The binder, a nanobody, covers a patch of the divalent-cation tolerance protein CutA from Actinomycetota where helices, β-strands and loops meet. This surface mixes acidic and polar side chains with aromatic rings and prolines. The structures and effects described here come from computational prediction and may not hold for real binding.

Target sequence: MTDACVVLTTFENRDQARPVIDALISERLVACVQMMDIESSYTWQGVVEHEPEVLVLIKTTTVVYPMLEKRLAELHPYDVPEILQIPVASGSRAYLAWMAENTR

Starting nanobody: QVQLVESGGGLVQAGGSLRLSCAASGSTSGIVSEGWYRQAPGKQRELVATILNTGLTNYADSVKGRFTISRDNAKNTVYLQMNSLKPEDTAVYYCRHGVSYGGPARAYWGQGTQVTVSS

Modelled complex:
């Protein structure tokens, strides 16, 4: 196991995501953030719904994660936002070092 | 259900100001984001400004420093103060709200209000 993790969260769209992402980067809680357009499927009022969203992949460290989780919950507009930590089993040495250098 | 009504559009000379309003009615407790988009003829709809229920704001680069988004929670109304208007700001302005009740948010749109900036 490395000291790195990827944190998953989602937003309604890129316009909603951007101010939250900018705040997290400026506070040095994340090394970088990647976004992709997705379709989320879920049950709403007994009907399966399909809605566009943005999946956000946050690169940070295990040491920083507790602060990131708290801050993301404070800044995220959703009542119950997706915040899932995925530990990184291995990665290139240079990239892992870069992640550590760019978080707290 | 959320219903959105825009007002405040009109004709204004370049350099002038307008304030747009978007009043929300219905089930407003799930609003997570509020914002303004605009569409000029023959162009794609583009972001102007958004404000999250957490207070964070985002602006298109073309309007930064000239436009200000704000919210009056007591009136369930979001405003767009548009200063130093340019002919390039001419468009139909749409209010948009993102609404979530525990799942992914859904978009609700107003019917639009015309802003015309004459040179």
């Amino acid at each position: 196991m490395t000291d790195a993790c990827v944190v998953l969260t989602t937003f309604e769209n890129r316009d909603q995501a951007r101010p939250v992402i900018d705040a997290l980067i400026s506070e040095r809680l994340v090394a970088c953030v990647q976004m992709m357009d997705i379709e989320s499927s879920y049950t709403w009022q007994g009907v399966v719904e399909h809605e566009p969203e943005v999946l956000v992949l946050i690169k940070t460290t295990t040491v920083v994660y507790p602060m990131l989780e708290k801050r993301l919950a404070e800044l995220h507009p959703y009542d119950v936002p997706e915040i899932l930590q995925i530990p990184v089993a291995s990665g290139s040495r240079a990239y892992l070092a870069w992640m550590a250098e760019n978080t707290r | 259900q959320v219903q959105l009504v825009e007002s405040g559009g009109g004709l204004v000379q370049a350099g002038g100001s307008l304030r747009l309003s978007c009043a929300a009615s219905g089930s407003t407790s799930g609003i997570v984001s509020e914002g303004w988009y605009r569409q000029a003829p023959g162009k794609q709809r583009e972001l102007v400004a958004t404000i999250l229920n957490t207070g964070l704001t985002n602006y298109a680069d073309s309007v930064k420093g000239r436009f200000t988004i704000s919210r009056d929670n007591a009136k369930n109304t979001v405003y767009l103060q548009m200063n130093s208007l340019k002919p390039e700001d001419t468009a139909v302005y749409y209010c948009r709200h993102g609404v979530s009740y525990g799942g992914p948010a859904r978009a609700y749109w107003g019917q639009g209000t015309q802003v015309t900036v004459s040179s």

Residues are numbered sequentially along each chain, without an antibody numbering scheme. The starting design has no reliable predicted position on the target.

Scoring of a variant with threonine in place of Ser33 (CDR1) and phenylalanine in place of Pro104 (CDR3) places it above the starting design in predicted binding. A defined complex appears: Thr33 hydrogen-bonds to the target's Glu12 and Gln16, while Phe104 lies against its Ser40 and Tyr42. A polar contact and an aromatic one plausibly anchor the two loops, although their contributions cannot be separated. Both mutations are kept.

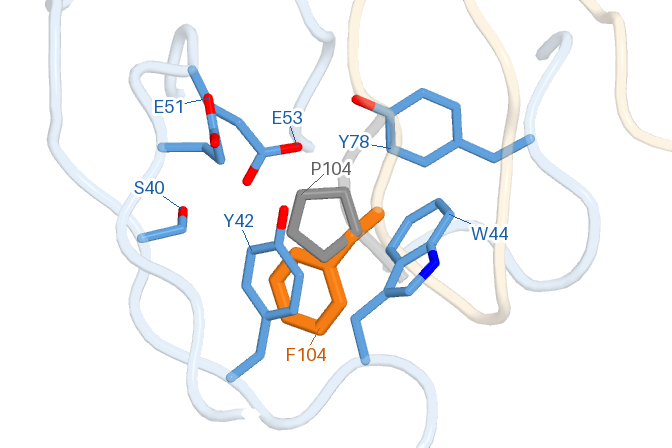
Phenylalanine in place of Pro104 near target Ser40, Tyr42 and Trp44, with the old side chain gray, the new one orange and target residues blue. These views use one predicted model apiece and draw its polar contacts as dashes; the discussion ignores those that don't recur across predictions.

The variant with asparagine in place of Thr50 (CDR2), leucine in place of Arg96 and tryptophan in place of Phe104 (both CDR3) shows far poorer predicted binding and cannot be placed with confidence. Previously, Thr50 only grazed target Asp15, Arg96 formed a salt bridge with target Glu12, and Phe104 met the target's strand. The lost charge or the larger ring could be responsible, but no mutation is isolated and none is kept.

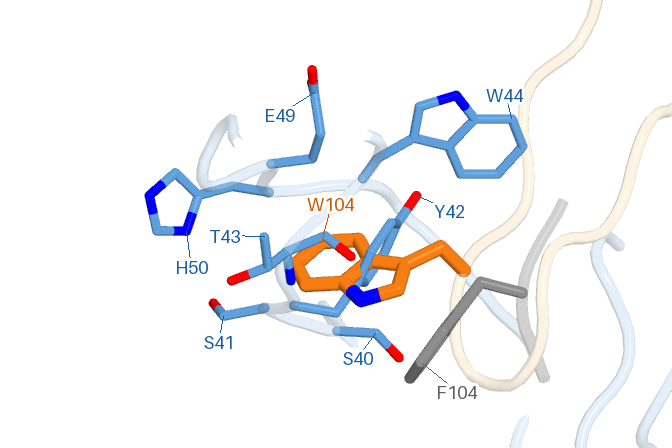
Tryptophan in place of Phe104, laid onto the earlier design's pose, near target Ser40, Tyr42 and Trp44.

Asparagine in place of Thr33, aspartate in place of Gly102 and glycine in place of Ala105 together bring a predicted loss of affinity. Asn33 bonds to target Gln16 but no longer to Glu12. Gly102 made a backbone hydrogen bond with target Val80, whereas Asp102 only brushes target Trp44, and Gly105 gives up alanine's packing on target Glu12 and Tyr78. The binder's Ser100 also loses its bond to the backbone of target Asp79, suggesting that CDR3 is less well seated. The set is dropped.

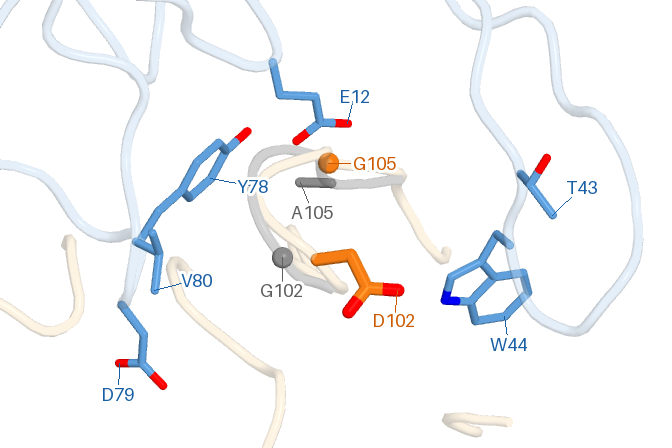
Glycine in place of Ala105 and aspartate in place of Gly102, near target Trp44, Tyr78 and Val80.

Glycine in place of Ala105, on its own, scores above the best design so far in predicted binding. The methyl group's packing gives way to hydrogen bonds from the glycine backbone to target Glu53 and Tyr78, perhaps because the loop can settle closer. The binder's Tyr37 gains a bond to target Asn13, though Thr33 loses its bond to target Glu12. Gly105 is kept, and the preceding loss probably involves its companion mutations.

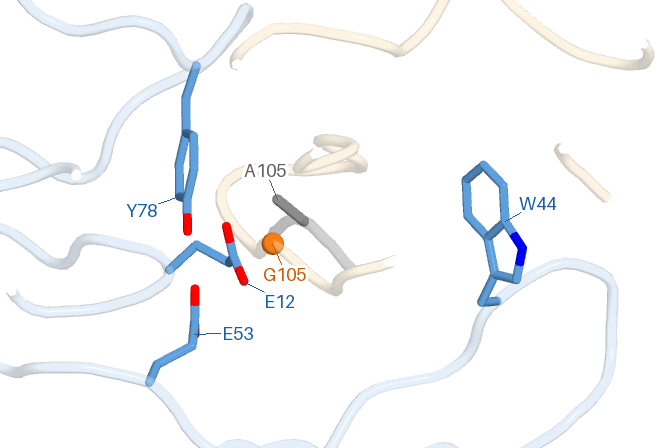
Glycine in place of Ala105, near target Glu12, Glu53 and Tyr78.

The variant with tyrosine in place of Leu52 (CDR2) shows better predicted binding. Tyrosine preserves leucine's packing on target Gln16, Pro19 and Pro77 and adds hydrogen bonds to the backbone of target Asp15 and Gln16. In this setting those bonds seem to outweigh what neighboring binder residues lose: the bond from Thr54 to the backbone of target Leu75, and Leu56's contact with target Val20. Tyr52 is carried forward.

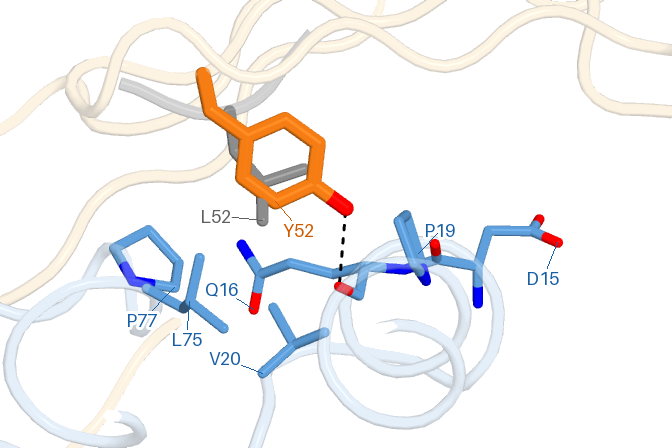
Tyrosine in place of Leu52, near target Asp15, Gln16, Pro19 and Pro77.

Lysine in place of Arg96 leaves predicted affinity about level. Both residues form a salt bridge with target Glu12, so either positive side chain appears adequate. Arginine stays.

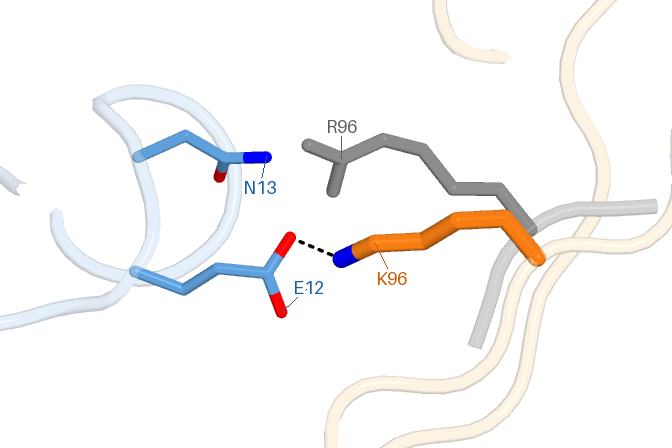
Lysine in place of Arg96, near target Glu12 and Asn13.

Scoring of isoleucine in place of Val32 (CDR1) puts its predicted binding below the best design so far. Isoleucine retains valine's contact with target Pro77 and also reaches Tyr78, but the binder's Val99 comes away from target Trp44. The extra bulk may disturb the adjacent CDR3, and valine is retained.

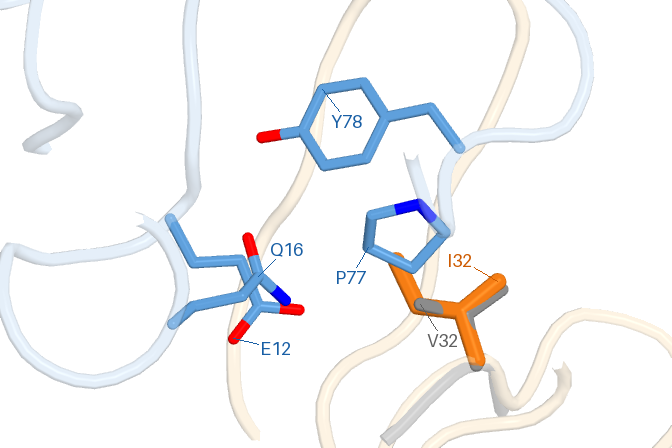
Isoleucine in place of Val32, near target Pro77 and Tyr78.

The variant with leucine in place of Tyr52 and valine in place of Gly98 (CDR3) shows poorer predicted binding. Leu52 gives up tyrosine's bonds to the target backbone, while the binder's Thr54 and Leu56 recover their earlier contacts. Val98 rests against target Glu12, where glycine made no lasting contact, but Thr33 loses packing on target Gln16 and Pro77, and Val99 on target Trp44. The pair is not kept.

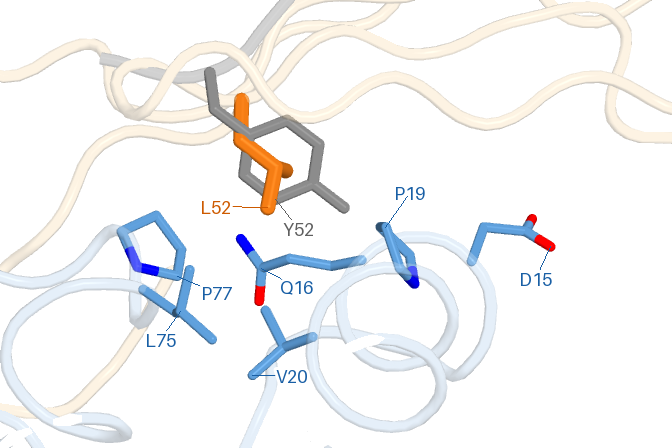
Leucine in place of Tyr52, near target Asp15, Gln16, Pro19 and Pro77.

Isoleucine in place of Val32 with leucine in place of Tyr52 gives a large predicted loss of affinity. Ile32 again reaches target Tyr78, and Leu52 again lacks the backbone bonds. Packing is also lost between the binder's Thr33 and target Pro77, and between its Arg106 and target Glu51. Each substitution has fared worse separately than the residue it replaces, and their costs may add up. Neither is kept.

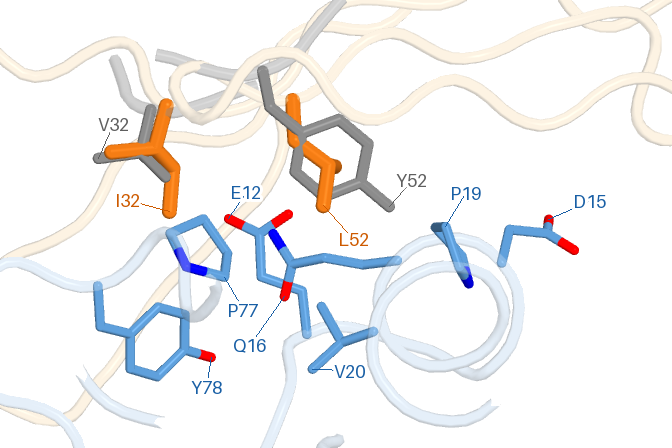
Leucine in place of Tyr52 and isoleucine in place of Val32, near target Gln16, Pro19, Pro77 and Tyr78.

Valine in place of Gly98, alone, scores far below the best design so far in predicted binding. It adds packing on target Glu12, but the binder's Arg106 loses its salt bridge with target Glu51, and Thr33 leaves target Pro77. With the surrounding residues as they are, filling this space seems to shift the loops unfavorably. Glycine stays.

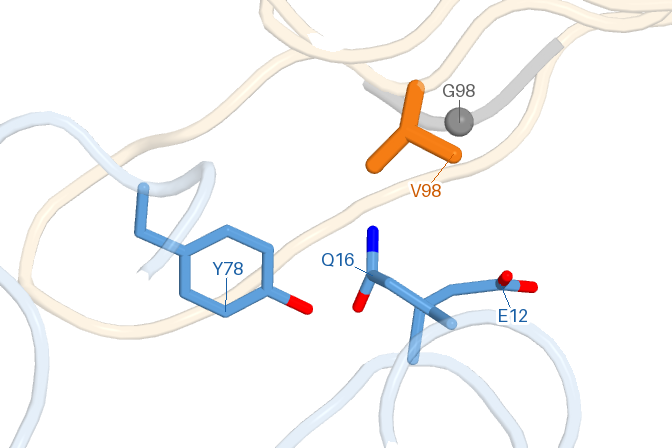
Valine in place of Gly98, near target Glu12, Gln16 and Tyr78.

The variant with isoleucine in place of Thr50 shows poorer predicted binding. Threonine has no persistent target contact in the best design so far, and isoleucine only skims target Asp15 and Gln16. The binder's Tyr52 meanwhile loses its bond to the Asp15 backbone, so the two side chains may compete for room. The mutation is set aside.

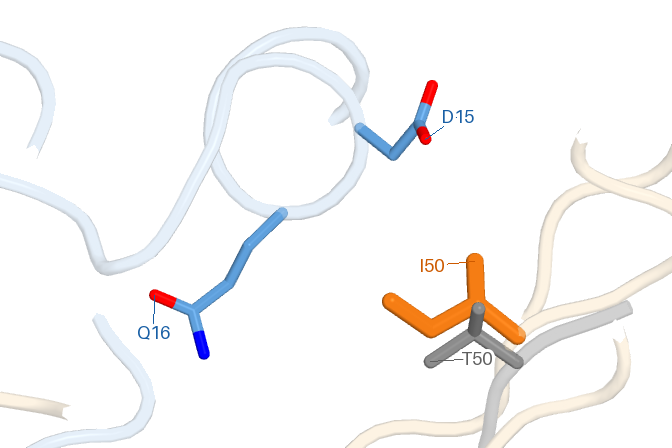
Isoleucine in place of Thr50, near target Asp15 and Gln16.

Proline in place of Leu56 (CDR2) brings a large predicted loss of affinity. Leucine lies against target Pro19, whereas proline makes no sustained contact. Proline probably both removes useful hydrophobic reach and constrains the loop backbone, and Leu56 is retained.

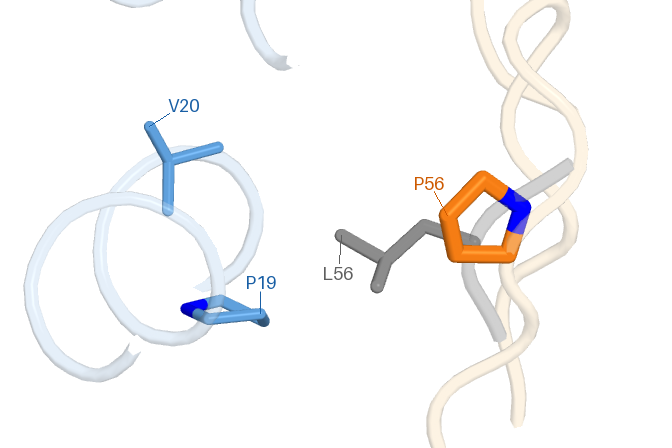
Proline in place of Leu56, near target Pro19 and Val20.

Scoring of leucine in place of Tyr101 (CDR3) places its predicted binding below the best design so far. Leucine still meets target Trp44 and also touches Tyr42, so the contacts alone do not explain the decline. A flat ring may simply suit tryptophan better, and tyrosine stays.

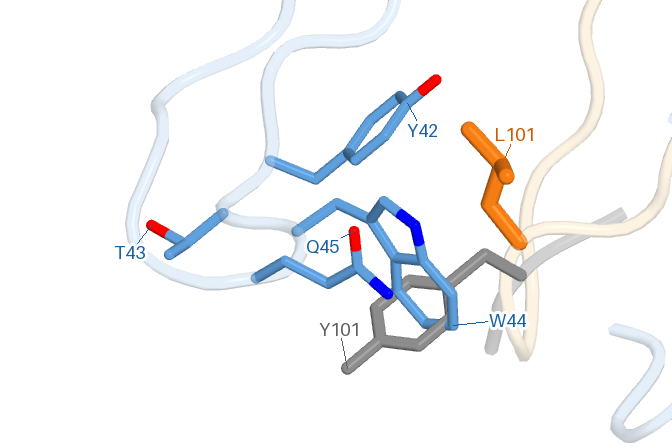
Leucine in place of Tyr101, near target Tyr42 and Trp44.

The variant with arginine in place of Gly103 (CDR3) shows far poorer predicted binding, with no dependable placement on the target. Glycine sits in light contact with target Thr10, Glu53, Tyr78 and Val80. That space probably cannot take a long charged side chain, even with an acid nearby. Glycine is retained.

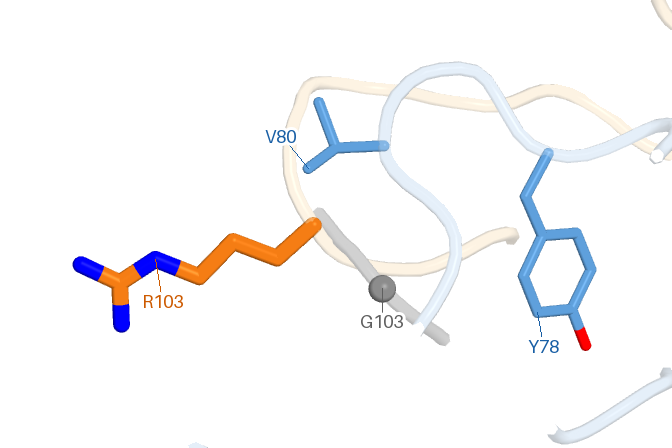
Arginine in place of Gly103, with target Tyr78 and Val80.

Isoleucine in place of Val32 with valine in place of Gly98 gives a large predicted loss of affinity. The new side chains add contacts with target Tyr78 and Glu12, respectively. Around them, the binder's Thr33 moves its packing from target Gln16 and Pro77 to Glu12, and Tyr37 loses its bond to target Asn13. Neither mutation appears to compensate for the other, and both are dropped.

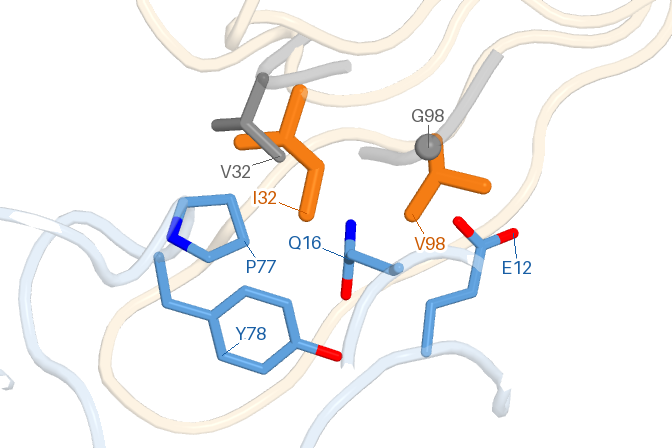
Isoleucine in place of Val32 and valine in place of Gly98, near target Glu12, Gln16, Pro77 and Tyr78.

Tyrosine in place of Val32 scores far below the best design so far in predicted binding. Valine rests on target Pro77, but with tyrosine no credible complex emerges. The long, hydroxyl-tipped ring is probably hard to accommodate here, and valine stays.

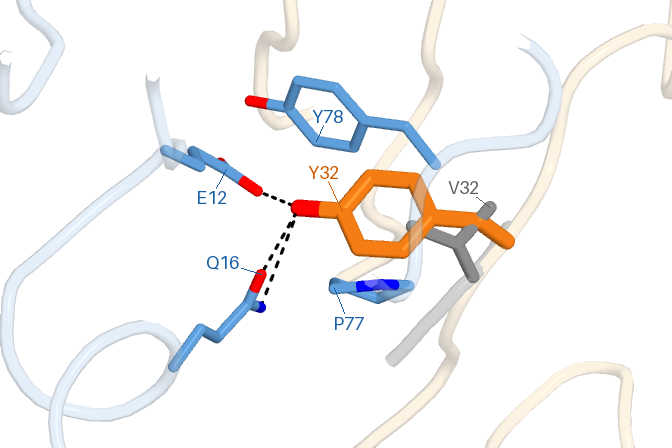
Tyrosine in place of Val32, with target Gln16, Pro77 and Tyr78.

The variant with lysine in place of Phe104 shows poorer predicted binding. Phenylalanine lies against target Ser40, Tyr42 and Glu53, whereas lysine lies along Tyr42 and Trp44 and forms a salt bridge with Glu53. The binder's Gly105 loses its bonds to target Glu53 and Tyr78, and Thr33 its bond to target Gln16. The charge pair apparently cannot repay these losses and that of the ring, so Phe104 remains.

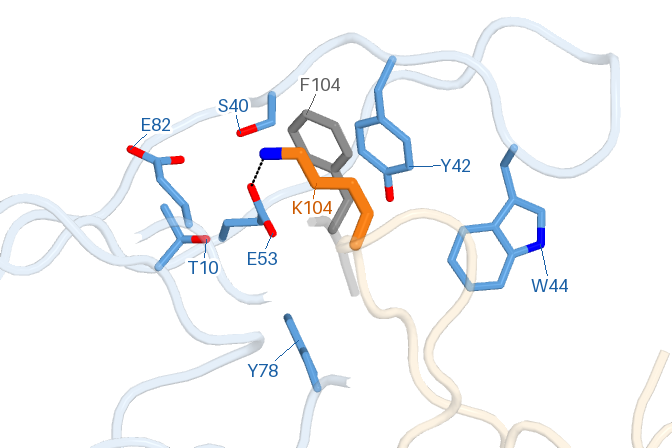
Lysine in place of Phe104, near target Ser40, Tyr42, Trp44 and Glu53.

Isoleucine in place of Thr50, leucine in place of Tyr52 and valine in place of Gly98 together give a predicted gain in affinity. Ile50 now packs against target Asp15 and Val98 against target Glu12, where the old residues had no stable contact. Leu52 keeps target Pro19 and Pro77 while forgoing tyrosine's hydrogen bonds, and the binder's Thr54 and Leu56 regain target Leu75 and Val20. Thr33 loses some packing, and Gly105 its bond to target Glu53. Each of these residues fared worse individually, as did Leu52 with Val98, so the benefit belongs to the combination. Possibly the smaller residue at 52 lets the other two settle. All three are kept.

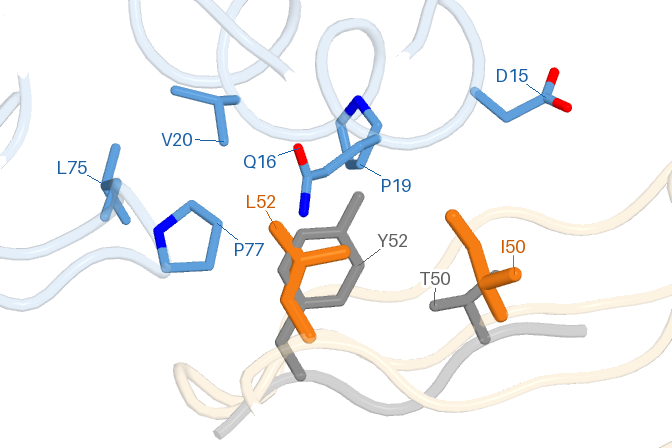
Leucine in place of Tyr52 and isoleucine in place of Thr50, near target Asp15, Pro19 and Pro77.

Scoring of phenylalanine in place of Val32, leucine in place of Ile50 and isoleucine in place of Thr54 (CDR2) places this variant below the best design so far in predicted binding. Phe32 touches target Pro77 but loses Tyr78, and Leu50 preserves the contact with target Asp15. Ile54 still packs on target Leu75 but has no hydroxyl to bond to its backbone, and the binder's Asn53 leaves target Pro77. This loosening of CDR2 may outweigh new CDR3 bonds to target Asp79 and Val80, though no single mutation can be blamed. None is kept.

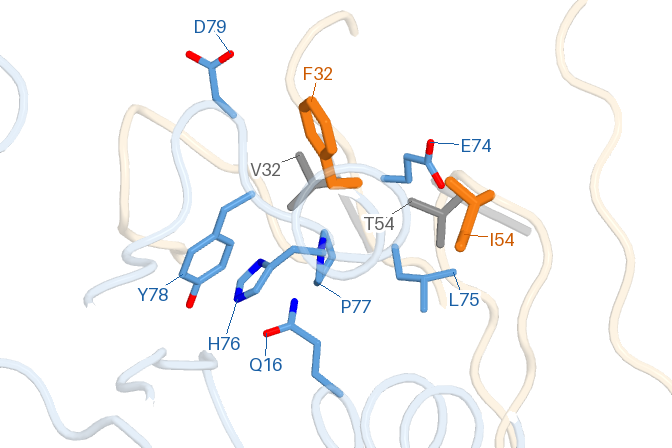
Isoleucine in place of Thr54 and phenylalanine in place of Val32, near target Leu75, Pro77 and Tyr78.

The best design overall differs from the start by Thr33, Ile50, Val98, Phe104 and Gly105, with position 52 back at leucine. It has a confidently modelled interface and far better predicted binding than the starting design.

Final nanobody: QVQLVESGGGLVQAGGSLRLSCAASGSTSGIVTEGWYRQAPGKQRELVAIILNTGLTNYADSVKGRFTISRDNAKNTVYLQMNSLKPEDTAVYYCRHVVSYGGFGRAYWGQGTQVTVSS

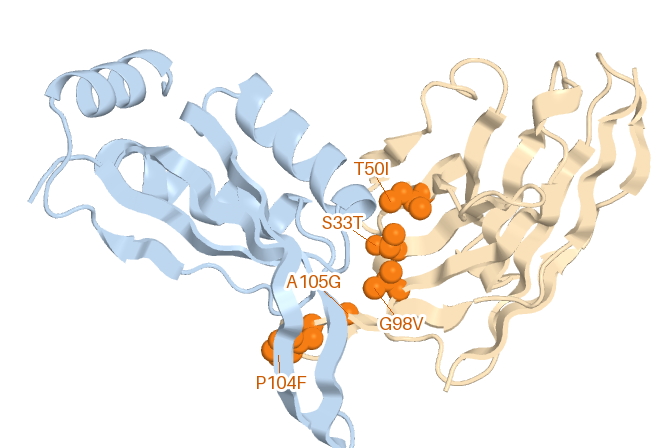
The whole final complex, with the target pale blue, the binder pale orange and side chains that differ from the start as orange spheres.

Along the target's strands, the predictions favor aromatic binder residues: Phe104 against Ser40 and Tyr42, and Tyr101 against Trp44. They favor glycine at binder positions 103 and 105, with the Gly103 backbone bonding to target Thr10 and Val80. Target acids are met by positive charge, with arginine or lysine at 96 facing Glu12 and Arg106 facing Glu49. Around target Pro19, Val20, Leu75 and Pro77, the preferred binder side chains are aliphatic, namely Val32, Leu52 and Leu56, supported by hydrogen bonds from Asn53 and Thr54 to the target backbone and from Thr33 to target Gln16. Ile50 and Val98 are favored only together and alongside Leu52; without that pair, tyrosine is preferred at 52. The predictions argue against enlarging Val32, placing proline at 56 or arginine at 103, and exchanging the rings at 101 and 104 for leucine and lysine, respectively.